# Mutations in a minibinder against a phage protein

The target was a phage protein, or possibly one domain of it: MIEIDIKADLERLTGLSAYPVALPSSVLEGIVYQRISDPKMITGLAKTSLVQARFQITFQIPNDYSKALKLEKTVLSAWEGITHGYIGSYPVQAVQRGNFIQYKEEQTENRVIWRVTRDFIMTYPEDAE

The starting minibinder was: QSLADEEGLTPAEKEAFRVANRVQAVREANPDGSLSPAENERLTSEAEKASQGIVDEDKKRAQ

Predicted starting complex, target first:
């Protein structure tokens, strides 16, 4: 499952903890990754099922917008443009940058939560054989 | 022989990925935004709880 390697690689690249779909309620600073879609690319005899998945990566950082941007750039620089390579130990055919969204949530007078979100389009063999 | 120990996944990590896969499956079955806001919130809350399990597990190991 590519999400295991996505988690590990996000944590290695950033030094932050990464979680699937949602952060724990006890965690203010961390990364969320989520598979948004993964349409199959059926090519010929279907012995290998390639998917073109869209992953949404959100960097949640209290009070430090610049840190959120730097972490996003770190991951973008590592993953964008991979061709016949790897995310951690998972073989991928391609990784392309996708949409970028950012917003803030004011929780208290002294706490603003920044969320910087980058989509990645990943082409890889599905591991559900 | 268990491959889970070789992958380095803890019980809480396995549960969090299981929940994430179920959330993805439900969302794929409803691709045009047919899930209500309440249904989406329930799915997110399940994922949040599962991810909290990882934090709780790590705290036990740090003792």
């Amino acid at each position: 499952m590519i999400e295991i390697d996505i988690k590990a690689d996000l944590e290695r690249l950033t030094g932050l903890s990464a979680y699937p779909v949602a952060l724990p309620s006890s965690v203010l600073e961390g990364i969320v990754y989520q598979r948004i879609s993964d349409p199959k690319m059926i090519t010929g005899l279907a012995k290998t099922s390639l998917v073109q998945a869209r992953f949404q990566i959100t960097f949640q950082i209290p009070n430090d917008y610049s840190k959120a941007l730097k972490l996003e750039k770190t991951v973008l620089s590592a993953w964008e443009g991979i061709t016949h390579g790897y995310i951690g130990s998972y073989p991928v055919q391609a990784v392309q940058r996708g949409n970028f969204i950012q917003y803030k949530e004011e929780q208290t007078e002294n706490r603003v939560i920044w969320r910087v979100t980058r989509d990645f389009i990943m082409t890889y063999p599905e591991d559900a054989e | 022989q268990s491959l889970a120990d070789e992958e380095g996944l803890t019980p809480a990590e396995k549960e969090a990925f299981r929940v994430a896969n179920r959330v993805q499956a439900v969302r794929e079955a409803n691709p045009d935004g047919s899930l209500s806001p309440a249904e989406n919130e329930r799915l997110t809350s399940e994922a949040e709880k599962a991810s909290q399990g990882i934090v709780d597990e790590d705290k036990k190991r740090a003792q």

All structures and outcomes described here were computed, and none came from a measurement.

## F17→H/A47→D/Q52→V

This design was predicted to be severely damaging relative to the starting sequence, which remained the parent. In the parent, binder F17 on helix 1 lay against target M1, E3, I4, K7 and Y33. On helix 2, A47 touched target V21, while Q52 rested on target P24 and hydrogen-bonded to S25 and S26. The mutant could not be placed reliably on the target, and the loss could not be assigned to any one mutation.

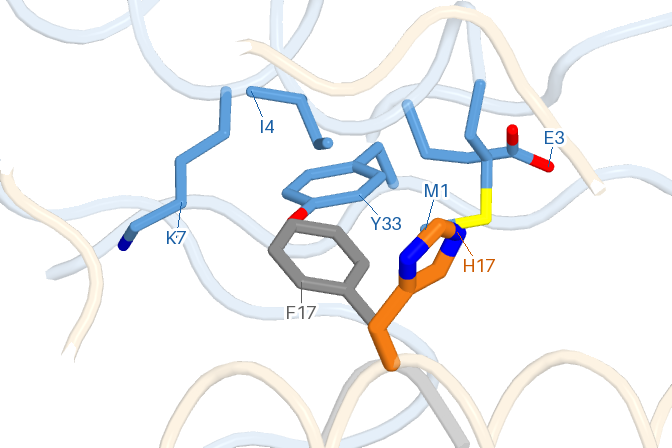
F17→H overlaid on the parent pose, with the old side chain in gray, the new one in orange and target M1, E3, I4, K7 and Y33 in blue. Only one of the repeated predictions is pictured each time, with dashes for its possible hydrogen bonds; the description keeps to bonds found in a majority of the models.

## R27→L/E48→Y/Q52→E

These mutations were computed to be highly unfavorable and were dropped. Binder R27 had only grazed target V21 and Q34, and binder E48 had skimmed the target loop from A22 to S25. Q52→E put a charge where a neutral amide had hydrogen-bonded to that loop. This may have contributed, but the mutations came together and gave no dependable model of the complex.

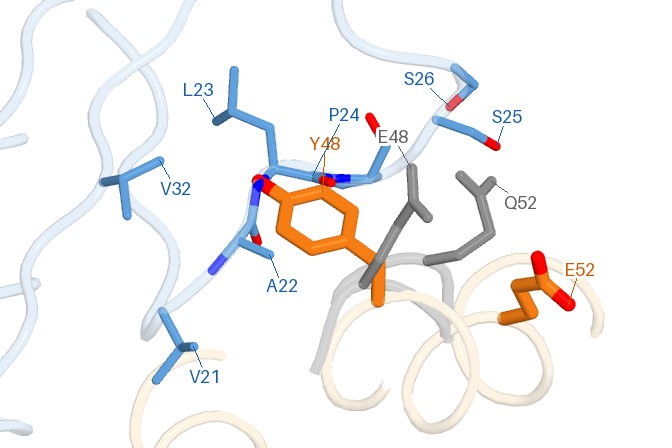
E48→Y and Q52→E overlaid on the parent pose beside target residues V21 to S26.

## S51→N

S51→N was predicted to be advantageous and entered the parent sequence. On binder helix 2, serine had sat against target Y19 and P24 and hydrogen-bonded to the backbone of A22. Asparagine kept these contacts and also bonded to the backbone of target P20. The longer reach of its amide probably explained the gain, which came even though binder F17 lost its contact with target Y33.

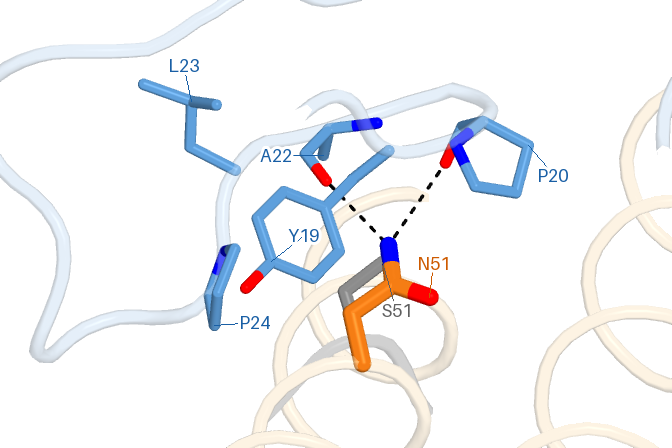
S51→N among target Y19, P20, A22, L23 and P24.

## F17→L

Leucine at binder position 17 was computed to be unfavorable, so phenylalanine stayed. The ring had spanned target M1, E3, I4, K7 and P20, whereas leucine reached only M1 and I4. Hydrophobic character alone seemed insufficient here. A broad ring could presumably also cover the proline and the aliphatic parts of the charged side chains.

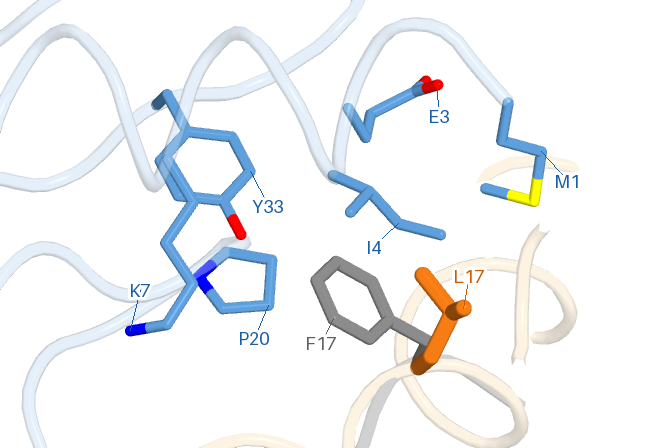
F17→L against target M1, E3, I4, K7, P20 and Y33.

## S45→G

This mutation was predicted to be tolerated, with essentially no change, and was not carried forward. Neither serine nor glycine at this position on binder helix 2 made a lasting contact with the target, which fitted the neutral result.

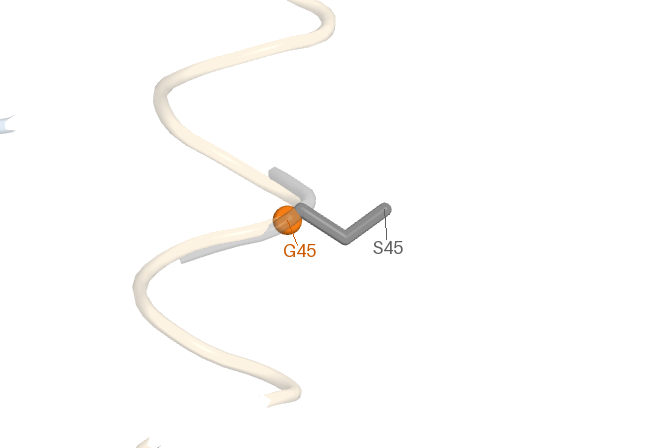
S45→G, with no target residue near enough to be drawn.

## Q52→M

The design with Q52→M was computed to be unfavorable and was set aside. Binder Q52 had rested on target P24 and hydrogen-bonded to both the backbone and the side chain of S26. Methionine touched the same residues without those bonds, suggesting that this polar part of the loop needed a hydrogen-bonding partner as well as a side chain of suitable length.

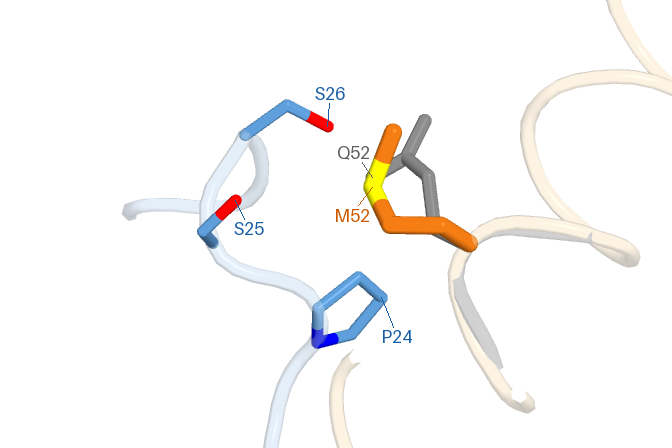
Q52→M next to target P24, S25 and S26.

## E28→K

Reversing this charge was predicted to be advantageous, and K28 joined N51 in the parent sequence. E28 on binder helix 1 had held a negative charge near target D38, whereas lysine lay against D38 and formed a salt bridge with it. Nearby, binder V23 gained contact with target V21, and binder Q24 gained a hydrogen bond to target E3 and packing against R35. Turning repulsion into attraction probably helped this stretch of helix settle onto the target.

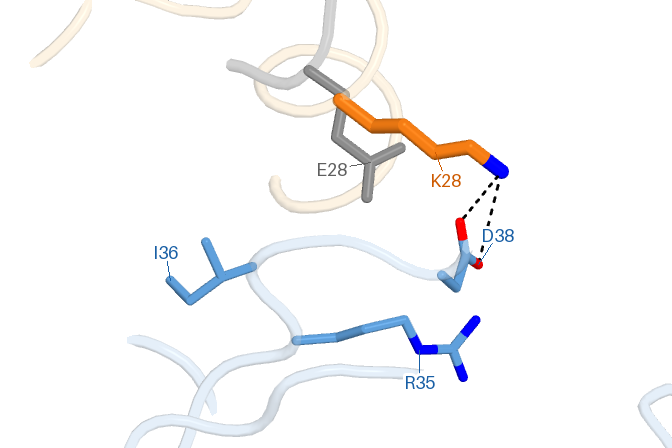
E28→K near target R35, I36 and D38.

## F17→L/Q24→I/R27→L

Together these mutations were predicted to be very damaging, and the parent sequence was kept. Binder L17 again reached only target M1 and I4. Binder Q24 had touched target V21 and R35 and hydrogen-bonded to E3 and the R35 backbone, but isoleucine kept only the packing against R35. Binder R27 had hydrogen-bonded to target Q34, while leucine merely brushed R35. Binder K28 also stopped packing against target D38. F17→L had been unfavorable alone and likely contributed, but the shares of the other mutations were not separable.

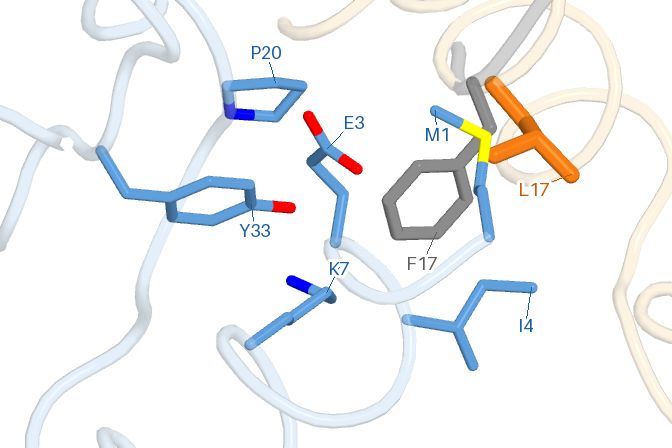
The F17→L mutation of this design, with target M1, E3, I4, K7, P20 and Y33.

## Q24→I/R27→H/D58→E

This combination was computed to be favorable, and all three mutations passed into the parent sequence. The contacts did not explain why. Binder I24 lay against target R35 without the hydrogen bonds of glutamine, and binder H27 only grazed target Q34, to which arginine had bonded. Binder position 58 made no lasting target contact before or after. Binder K28 kept its salt bridge to target D38 but no longer packed against it, and came near the positive charge of target R35.

No single mutation could be credited. The result did show that Q24→I, shared with the preceding design, was compatible with a predicted gain.

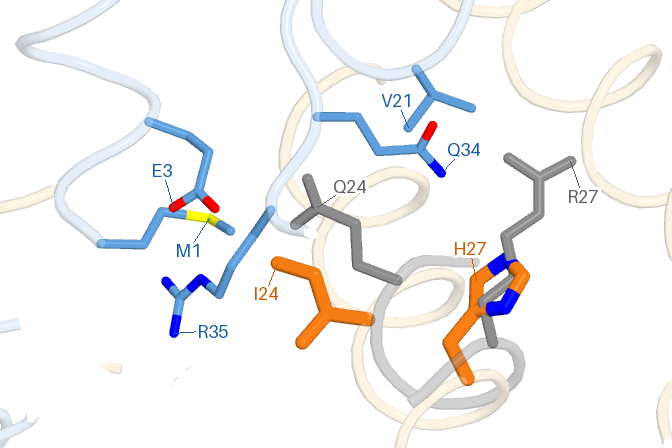
Q24→I and R27→H with target M1, E3, V21, Q34 and R35.

## F17→H/A47→W/N51→F

The predicted effect of this design was severely damaging, and it was discarded. It made the ring at binder position 17 smaller and more polar, put a bulky indole where A47 had met target V21, and removed the N51 amide that bonded to the target backbone. Any of these could have mattered, and no credible bound arrangement emerged to distinguish them.

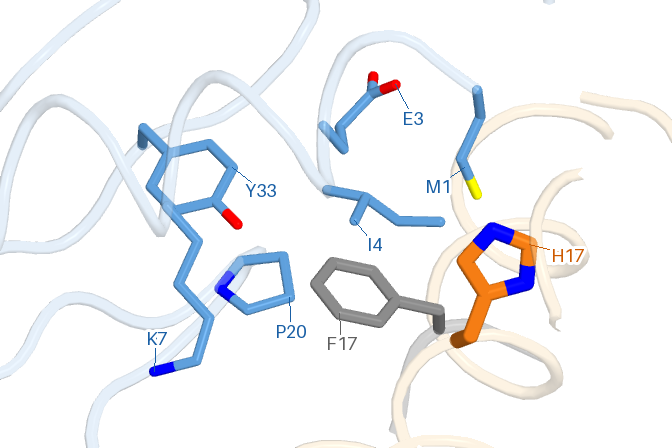
F17→H superimposed on the parent pose, with target M1, E3, I4, K7, P20 and Y33.

## E48→H

E48→H was computed to be unfavorable and was not retained. Glutamate on binder helix 2 had made only glancing contact with target A22, L23 and P24. Histidine packed against A22 and hydrogen-bonded to the L23 backbone, so the contacts looked better and left the loss unexplained.

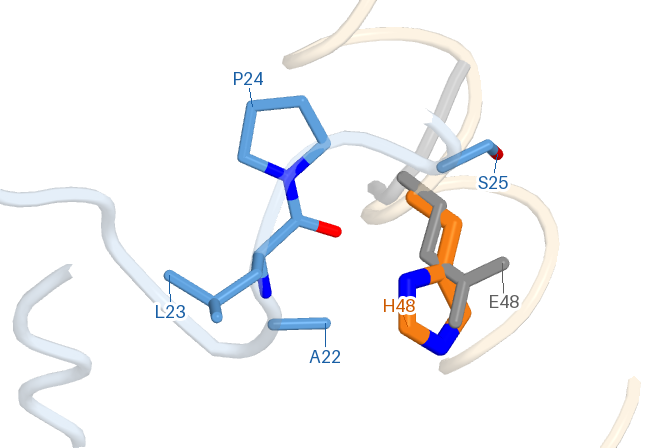
E48→H beside target A22, L23, P24 and S25.

## N51→F

On its own, N51→F was predicted to be highly damaging, and asparagine stayed. Binder N51 had fitted against target Y19 and P24 while bonding to the backbone of P20 and A22. The mutant had no reliable placement, but a phenyl ring could not supply those bonds and was probably too large for the space.

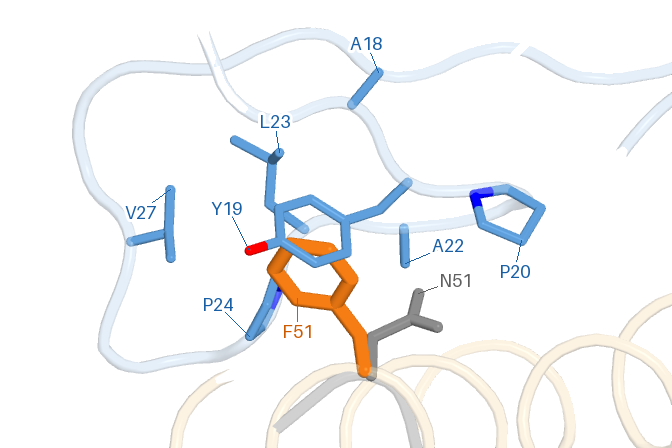
N51→F overlaid on the parent pose among target residues including Y19, P20, A22 and P24.

## A47→K

Lysine at binder position 47 was computed to be strongly unfavorable and was rejected. The alanine methyl group had sat directly against target V21, and with lysine the complex could not be modelled with confidence. A long, charged side chain likely suited neither the close spacing nor the nonpolar partner. The earlier designs containing A47→D and A47→W were consistent with this, although both carried other mutations.

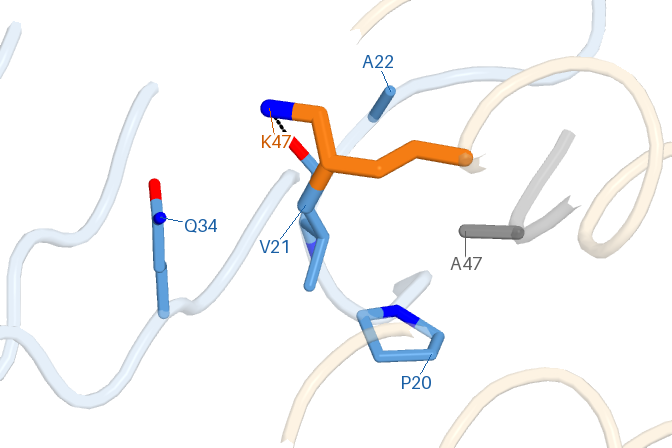
A47→K with target P20, V21, A22 and Q34.

## K28→E

Restoring the original glutamate was predicted to be very damaging, so the parent sequence kept K28. The binder lost its salt bridge to target D38 and again placed a negative charge beside it. Lysine had been close to the like charge of target R35, but the results in both directions suggested that D38 set the charge preference here.

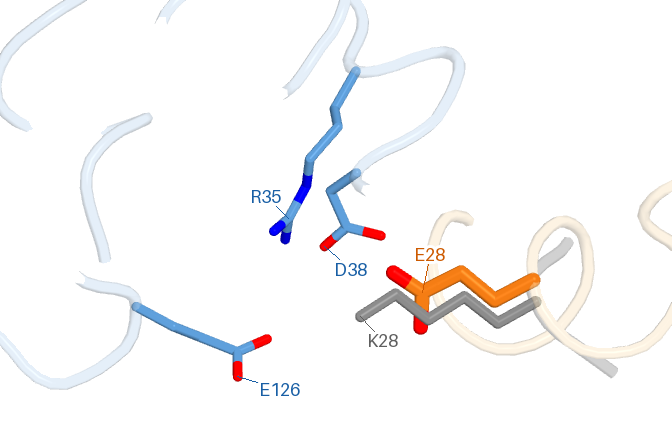
K28→E near target R35, D38 and E126.

## T44→I

This design was computed to be unfavorable, and threonine was kept. T44 on binder helix 2 had just brushed target A22, and isoleucine made similarly faint contact with V21 and A22. These marginal contacts offered no clear reason for the loss.

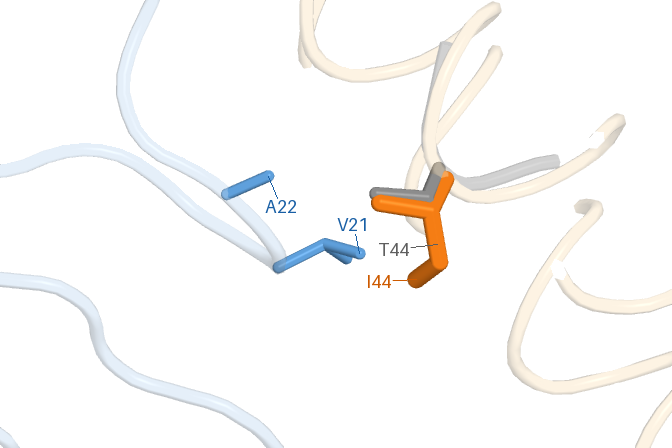
T44→I next to target V21 and A22.

## N51→H

Histidine at binder position 51 was predicted to be severely damaging and was not adopted. No trustworthy complex was obtained. Unlike phenylalanine, histidine could form hydrogen bonds, so polarity alone was apparently not enough. Its ring probably could not fit by target Y19 and P24 and reach the backbone as serine and asparagine had.

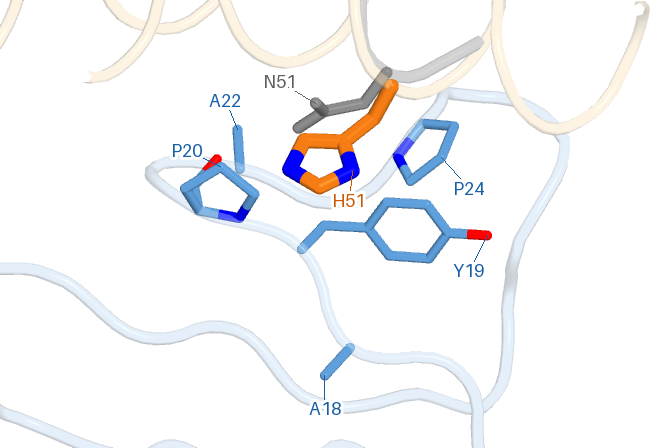
N51→H overlaid on the parent pose, with target A18, Y19, P20, A22 and P24.

## Final design: Q24→I/R27→H/E28→K/S51→N/D58→E

The best design overall was computed to be far more favorable than the start, and its interface was modelled with confidence.

Its sequence was: QSLADEEGLTPAEKEAFRVANRVIAVHKANPDGSLSPAENERLTSEAEKANQGIVDEEKKRAQ

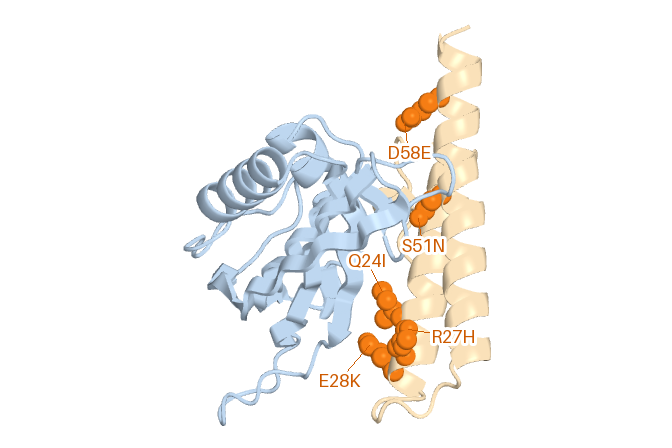
The final complex, with the target in pale blue, the binder in pale orange and the side chains that differ from the start as orange spheres.

## What the predictions favored for this target

On binder helix 1, the predictions favored a broad aromatic side chain at position 17, where phenylalanine covered target M1, E3, I4, K7 and P20, and a positive charge at 28 opposite target D38. I24, H27 and, on helix 2, E58 were supported only as a group.

On helix 2, they favored a small nonpolar residue at 47 against target V21, a compact amide at 51 bonding to the backbone of target P20 and A22, and glutamine at 52 bonding to target S25 and S26. Further modelled packing, never tested by mutation, came from binder L9, A20, N21, V23, I54 and V55, against target I4, P20, M1, V21, Y19 and P24 respectively.

The predictions weighed most heavily against rings at binder position 51, lysine at 47 and a negative charge at 28. They also disfavored leucine at 17, methionine at 52, and the peripheral mutations T44→I and E48→H, even though the last of these added contacts.